# Variants of a minibinder against a PadR domain

A tyrosine projects from a helix at the center of this site, with glycine, proline and leucine nearby and lysines toward the edges. The target is a transcription regulator PadR N-terminal domain-containing protein from Bacillota, and the binder is a helical minibinder of 63 residues. All structures and binding outcomes here are computed, not measured.

Target sequence: MIPSQMLKGVLEAAILKIIDNEETYAYLISQKLEEYGFGQISEGTIYPIILRLQKNKYIIGKSRPSPSGPKRKYYNLTDEGKIYLNEFKENWSKLNEAFYKLFTENDKEENNE

Starting binder: MKLTKEELKVEHKKWYYLFYKAYGGNNPDDLNNLDDLGNLTNEELADYIELFRDMYKWKIANQ

This is the structural model for those sequences.
Amino acid sequence: MIPSQMLKGVLEAAILKIIDNEETYAYLISQKLEEYGFGQISEGTIYPIILRLQKNKYIIGKSRPSPSGPKRKYYNLTDEGKIYLNEFKENWSKLNEAFYKLFTENDKEENNE
Amino acid sequence: MKLTKEELKVEHKKWYYLFYKAYGGNNPDDLNNLDDLGNLTNEELADYIELFRDMYKWKIANQ
């Protein structure tokens, strides 16, 4: 299980990417997060992040009626949201490269120690 | 009758709190994000109030 402190700040980008892939709503976002291995992330945890994303104008939501339950709010990325997501992807790639070098550099030098 | 922004924030916090507990909220830090809702329009706040109220009522009725 990924610790909550490690998930802090990255769930936002994960949710943005899921919305970028397809118009969707909170229940399906929860299912996708679990499918990708982020863990069991409840709708109660997802909605504070969604509210922040909407406050920052990274997503828009549209309510649609449901025949047998409450209305569903479907989300799409704004242009600002796409820019923010692309910036995260670039920064994540840099971070991932740095960790890869750090984690493997000592292995290469193990023979001299 | 239209509610003021401050009245909408109070109503939003009420229904979000009920929704959050009913839908698996278990980390009080999640609620800190509610302090900065001023950038949402009155229409957006009203829509979320309706959403959270309706989701909460549905969850309770179907438990």

Initially, binder helix 1 meets target S42 through P48, while helix 2 and the following loop run toward target K55. Helix 3 crosses target Y47 and reaches target P70, K71 and K73.

## 1. F52R

In the modelled complex, F52R binds far less favorably than the starting design. Binder F52, on helix 3, rests against target Y47, whereas the arginine cannot be placed reliably. A charge is probably costly in this nonpolar spot, and F52 stays.

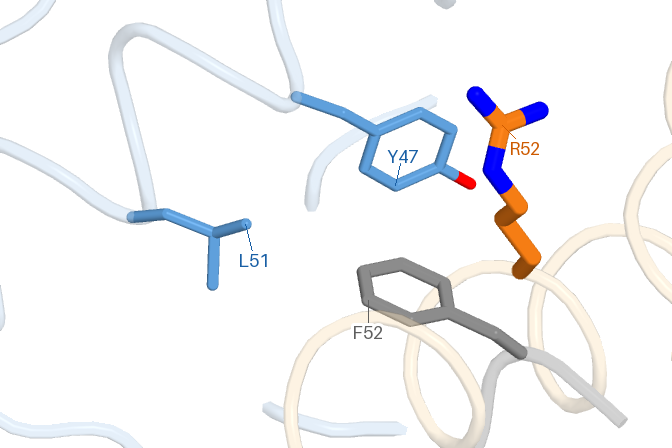
F52R near target Y47 and L51, with the old side chain gray, the new one orange and target residues blue. In every panel, a dashed line is a polar contact in that particular model; the text follows the consensus of the predictions, so the two can differ.

## 2. N39D

The predicted outcome for N39D is a wash. The binder's loop asparagine lies against target K55, while aspartate only grazes target K55 and K57. The added negative charge forms no salt bridge with either lysine, and the swap is dropped.

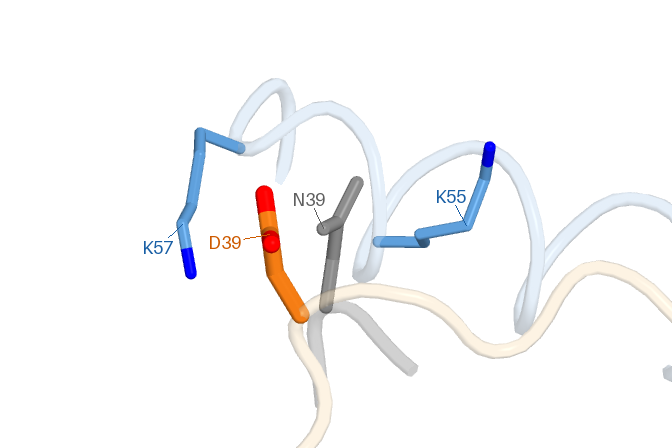
N39D beside target K55 and K57.

## 3. F19L

F19L compromises predicted affinity. Binder F19 extends from helix 1 onto target E43 and Y47, but the leucine's position is uncertain. The smaller side chain may fail to span the surface that the ring covers, so F19 remains.

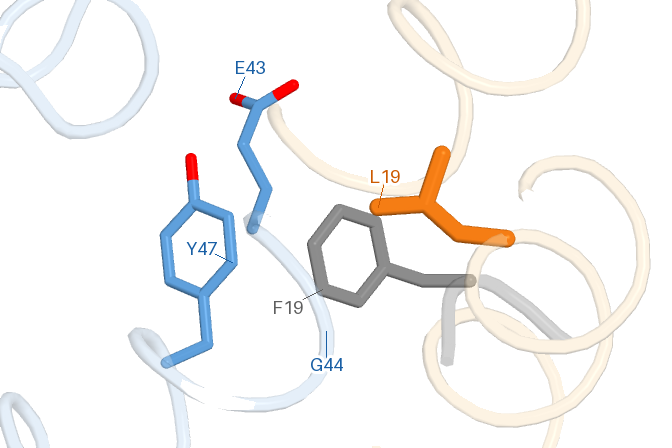
F19L with target E43, G44 and Y47.

## 4. Y20L and D54F

The computed effect of Y20L with D54F is about neutral. On binder helix 1, leucine keeps the tyrosine's contact with target G44 and adds P48. On helix 3, phenylalanine covers target G69 and P70, where aspartate only skimmed P70.

Binder F19 also gains target G44, while binder Y23 loses target E43. These changes may offset one another, and neither swap is kept.

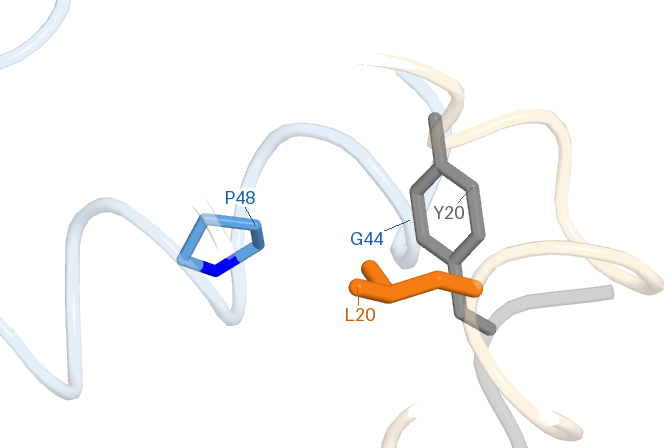
Y20L near target G44 and P48.

## 5. F52M

Compared with the best design so far, still the start, F52M produces roughly equivalent predicted binding. The ring's contact with target Y47 disappears, as does the hydrogen bond from binder D47 to target S63. Methionine makes no lasting target contact yet is tolerated where arginine is not, suggesting that nonpolar character matters more than the ring. F52 is retained.

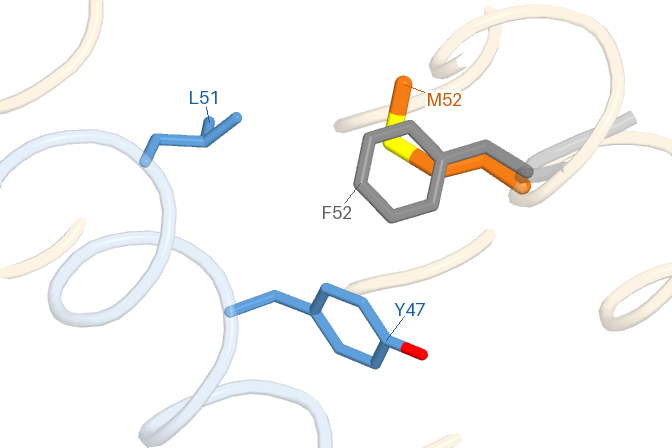
F52M with target Y47 and L51.

## 6. L40F

The expected consequence of L40F is greatly strengthened binding. In the loop before binder helix 3, leucine touches target Q54 and K55. Phenylalanine keeps both and reaches target L51, plausibly burying more of that hydrophobic patch. The binder's own L51 also gains contact with target K71. L40F is carried forward.

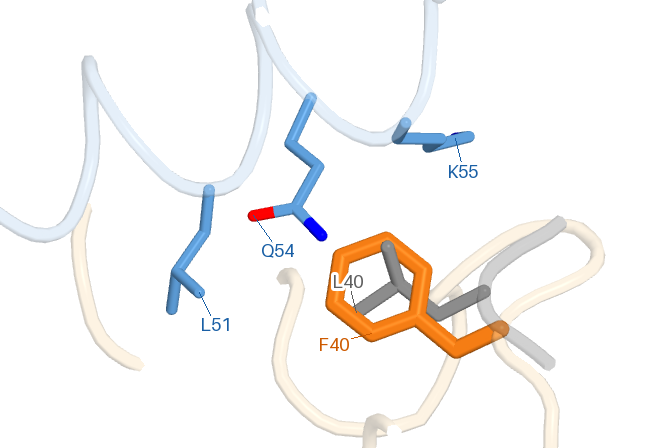
L40F beside target L51, Q54 and K55.

## 7. E44I

In the modelled complex, E44I binds about as favorably as the best design so far, which now contains F40. Glutamate and isoleucine at this helix 3 position both merely brush target Q54, apparently leaving little for a hydrophobic side chain to gain. Binder E44 stays.

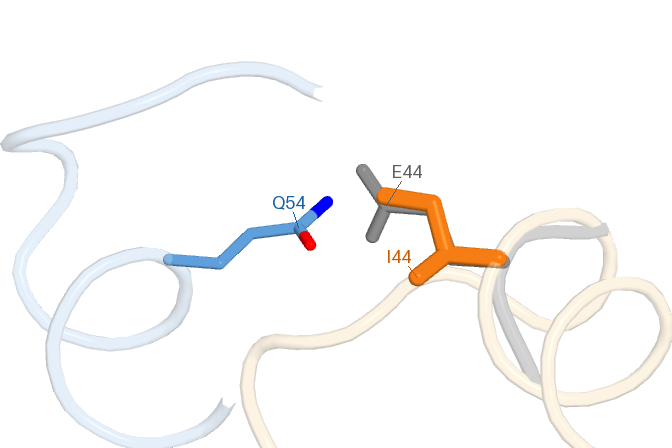
E44I near target Q54.

## 8. D29Q

For D29Q, the computed outcome is essentially a tie. Binder D29, on helix 2, makes only glancing contact with target K8, and glutamine finds no consistent partner. This charge seems to contribute little, and the swap is set aside.

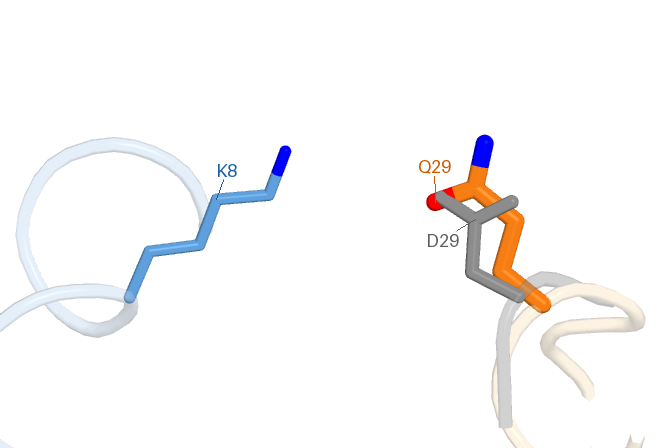
D29Q with target K8.

## 9. L37F and E44K

Together, L37F and E44K sharply reduce predicted affinity. Binder loop residue L37 hardly reaches target K55, while phenylalanine presses on target L51 and K55. Binder K44 sits against target Q54 more closely than glutamate did.

However, target K71 loses both its salt bridge to binder D47 and its packing with binder L51. That disruption, or added positive charge near a lysine-rich surface, could explain the decline. Neither swap can be blamed alone, and both are discarded.

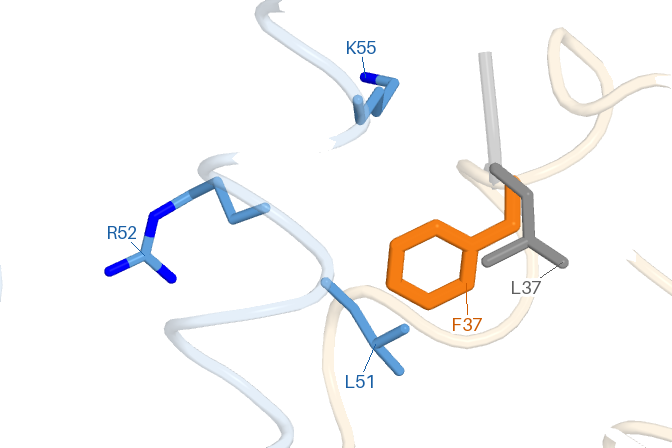
L37F near target L51, R52 and K55.

## 10. Y48R

The modelled effect of Y48R is strongly detrimental. From helix 3, binder Y48 nestles against target L51, Q54 and K73 and hydrogen bonds to target Q54 and Y75. Arginine has no well-defined placement. It probably cannot reproduce this combination of ring packing and polar bonding, and target K73 may repel it. Y48 is retained.

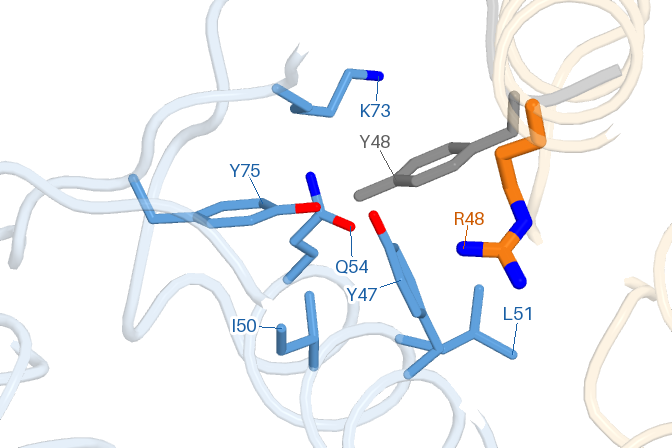
Y48R among target Y47, I50, L51, Q54, K73 and Y75.

## 11. F40T

Against the best design so far, F40T produces looser predicted binding. Binder F40 spans target L51, Q54 and K55, whereas threonine holds on to none of them. With phenylalanine also outranking leucine, this loop position appears to reward hydrophobic reach. F40 stays.

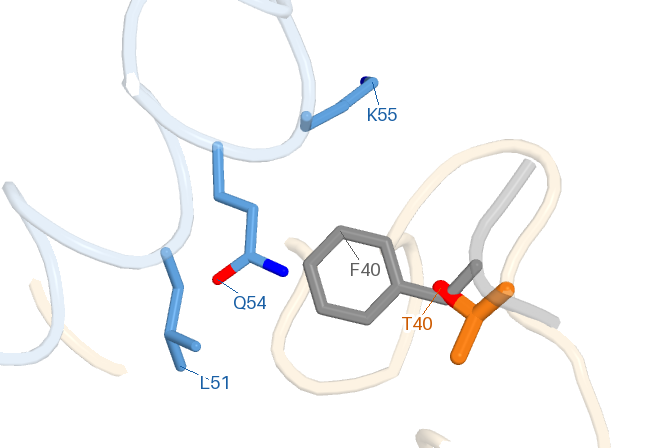
F40T beside target L51, Q54 and K55.

## 12. Y16F

The predicted consequence of Y16F is strengthened binding. In the best design so far, binder Y16 on helix 1 leans on target L51, and phenylalanine adds target P48. Removing the hydroxyl likely lets the ring settle onto this nonpolar pair. Y16F is carried forward alongside L40F.

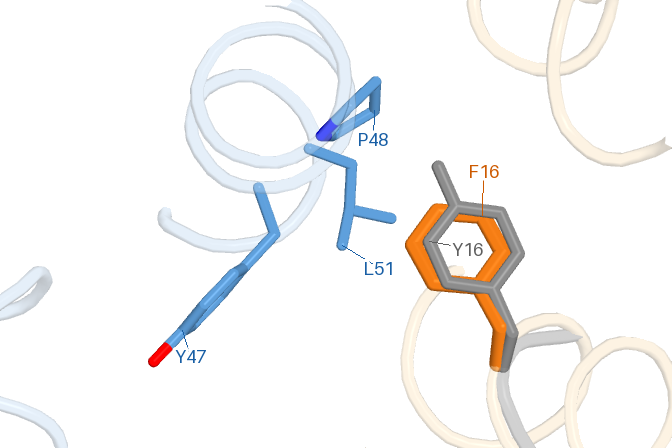
Y16F with target Y47, P48 and L51.

## 13. Y20W and N33V

In the modelled complex, Y20W with N33V binds more favorably than the best design so far. On binder helix 1, tryptophan keeps the tyrosine's contact with target G44 but gives up P48. On helix 2, asparagine only grazed target R52, while valine fits against target P48, L51 and R52. Binder L37 also gains target L51.

Fuller coverage of the hydrophobic patch is a plausible cause, although neither swap is tested alone. Both are carried forward.

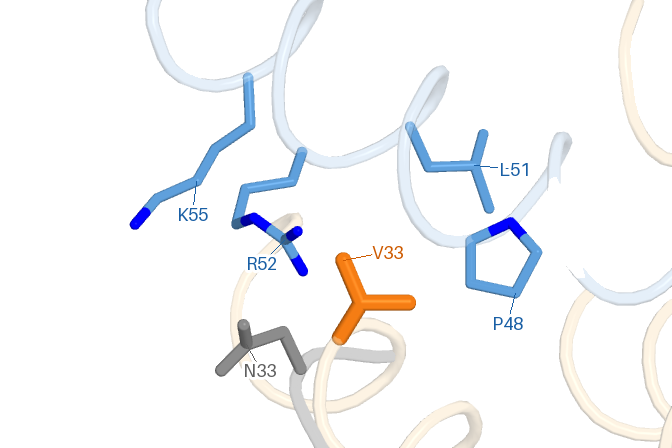
N33V near target P48, L51, R52 and K55.

## 14. D47M

The computed outcome for D47M is a large loss. Binder D47, on helix 3, hydrogen bonds to target S63 and forms salt bridges with target K71 and K73. Methionine simply lies against K73.

Binder F52 gains target L51, but binder F19 loses target G44, and binder L37 loses target L51 and K55. The missing carboxylate is the likeliest cause of the decline, and D47 stays.

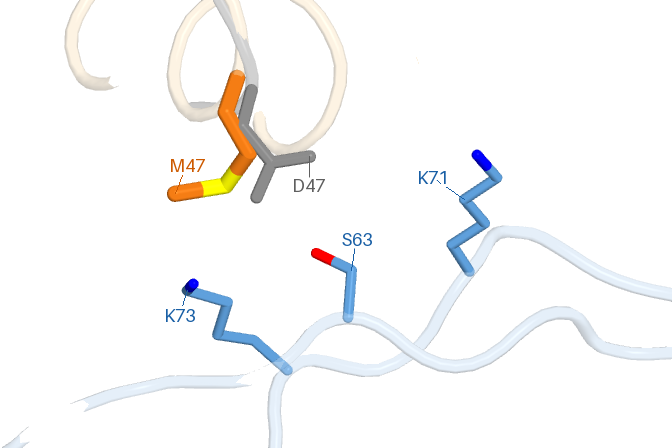
D47M with target S63, K71 and K73.

## 15. D54E

D54E leaves predicted affinity about unchanged. On binder helix 3, aspartate scarcely meets target P70. The longer glutamate lies along target P70 and K71 and hydrogen bonds to the K71 backbone. The contacts do not explain why this brings no benefit, and the swap is not kept.

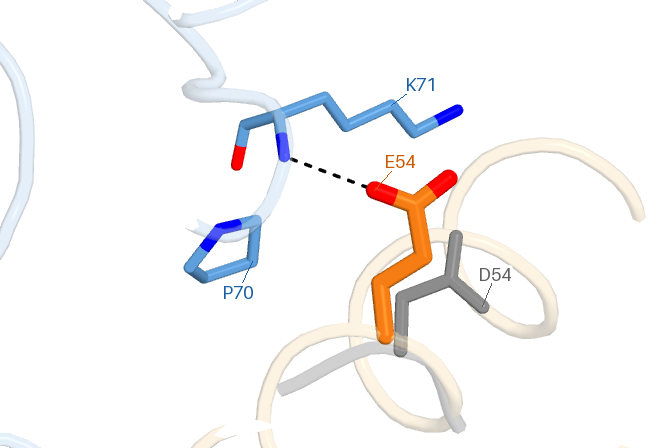
D54E beside target P70 and K71.

## 16. D47Y

The expected effect of D47Y on binding is severely unfavorable. The new tyrosine rests on target K73 but forfeits the aspartate's hydrogen bond to target S63 and its salt bridges to target K71 and K73.

Binder E44 gains a hydrogen bond to target Q54, and binder F52 reaches target L51. Meanwhile, binder V33 loses target P48, and binder L37 loses target L51 and K55. As with methionine, packing seems a poor substitute for charge pairing, so D47 remains.

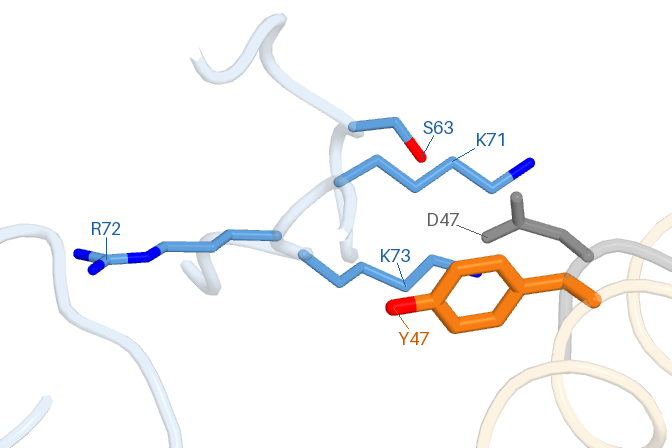
D47Y near target S63, K71, R72 and K73.

## The best design overall

Design 13 combines Y16F, Y20W, N33V and L40F. It is predicted to bind far better than the start, and its interface is modelled with confidence.

Final binder: MKLTKEELKVEHKKWFYLFWKAYGGNNPDDLNVLDDLGNFTNEELADYIELFRDMYKWKIANQ

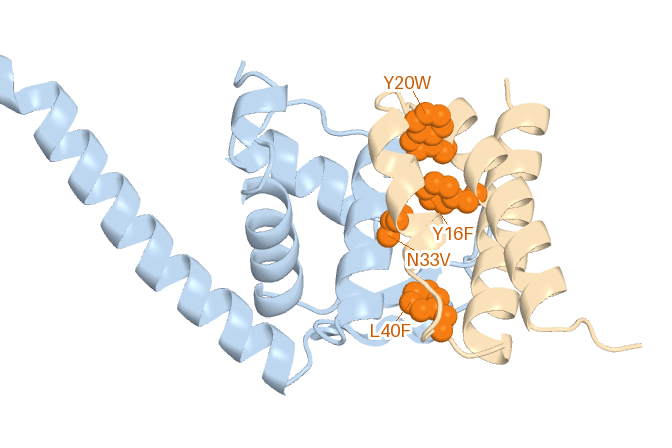
The final complex, with the target pale blue, the binder pale orange and side chains that differ from the start as orange spheres.

## What this target wants

The predictions favor nonpolar coverage of target P48 and L51, with phenylalanine at binder positions 16 and 40. Binder V33 and W20 are favored as a pair. Beside target Y47, binder position 19 prefers phenylalanine to leucine, while position 52 accepts phenylalanine or methionine.

Toward the target's strands, the predictions favor specific polar partners: aspartate at binder position 47 for target S63, K71 and K73, and tyrosine at binder position 48 for target Q54 and Y75. The swaps tried at binder positions 29, 39 and 54, like E44I, offer no clear gain.

In the binder, the predictions argue against arginine at 48 or 52, a small polar residue at 40, the combination of L37F and E44K, and trading the charge at 47 for uncharged bulk.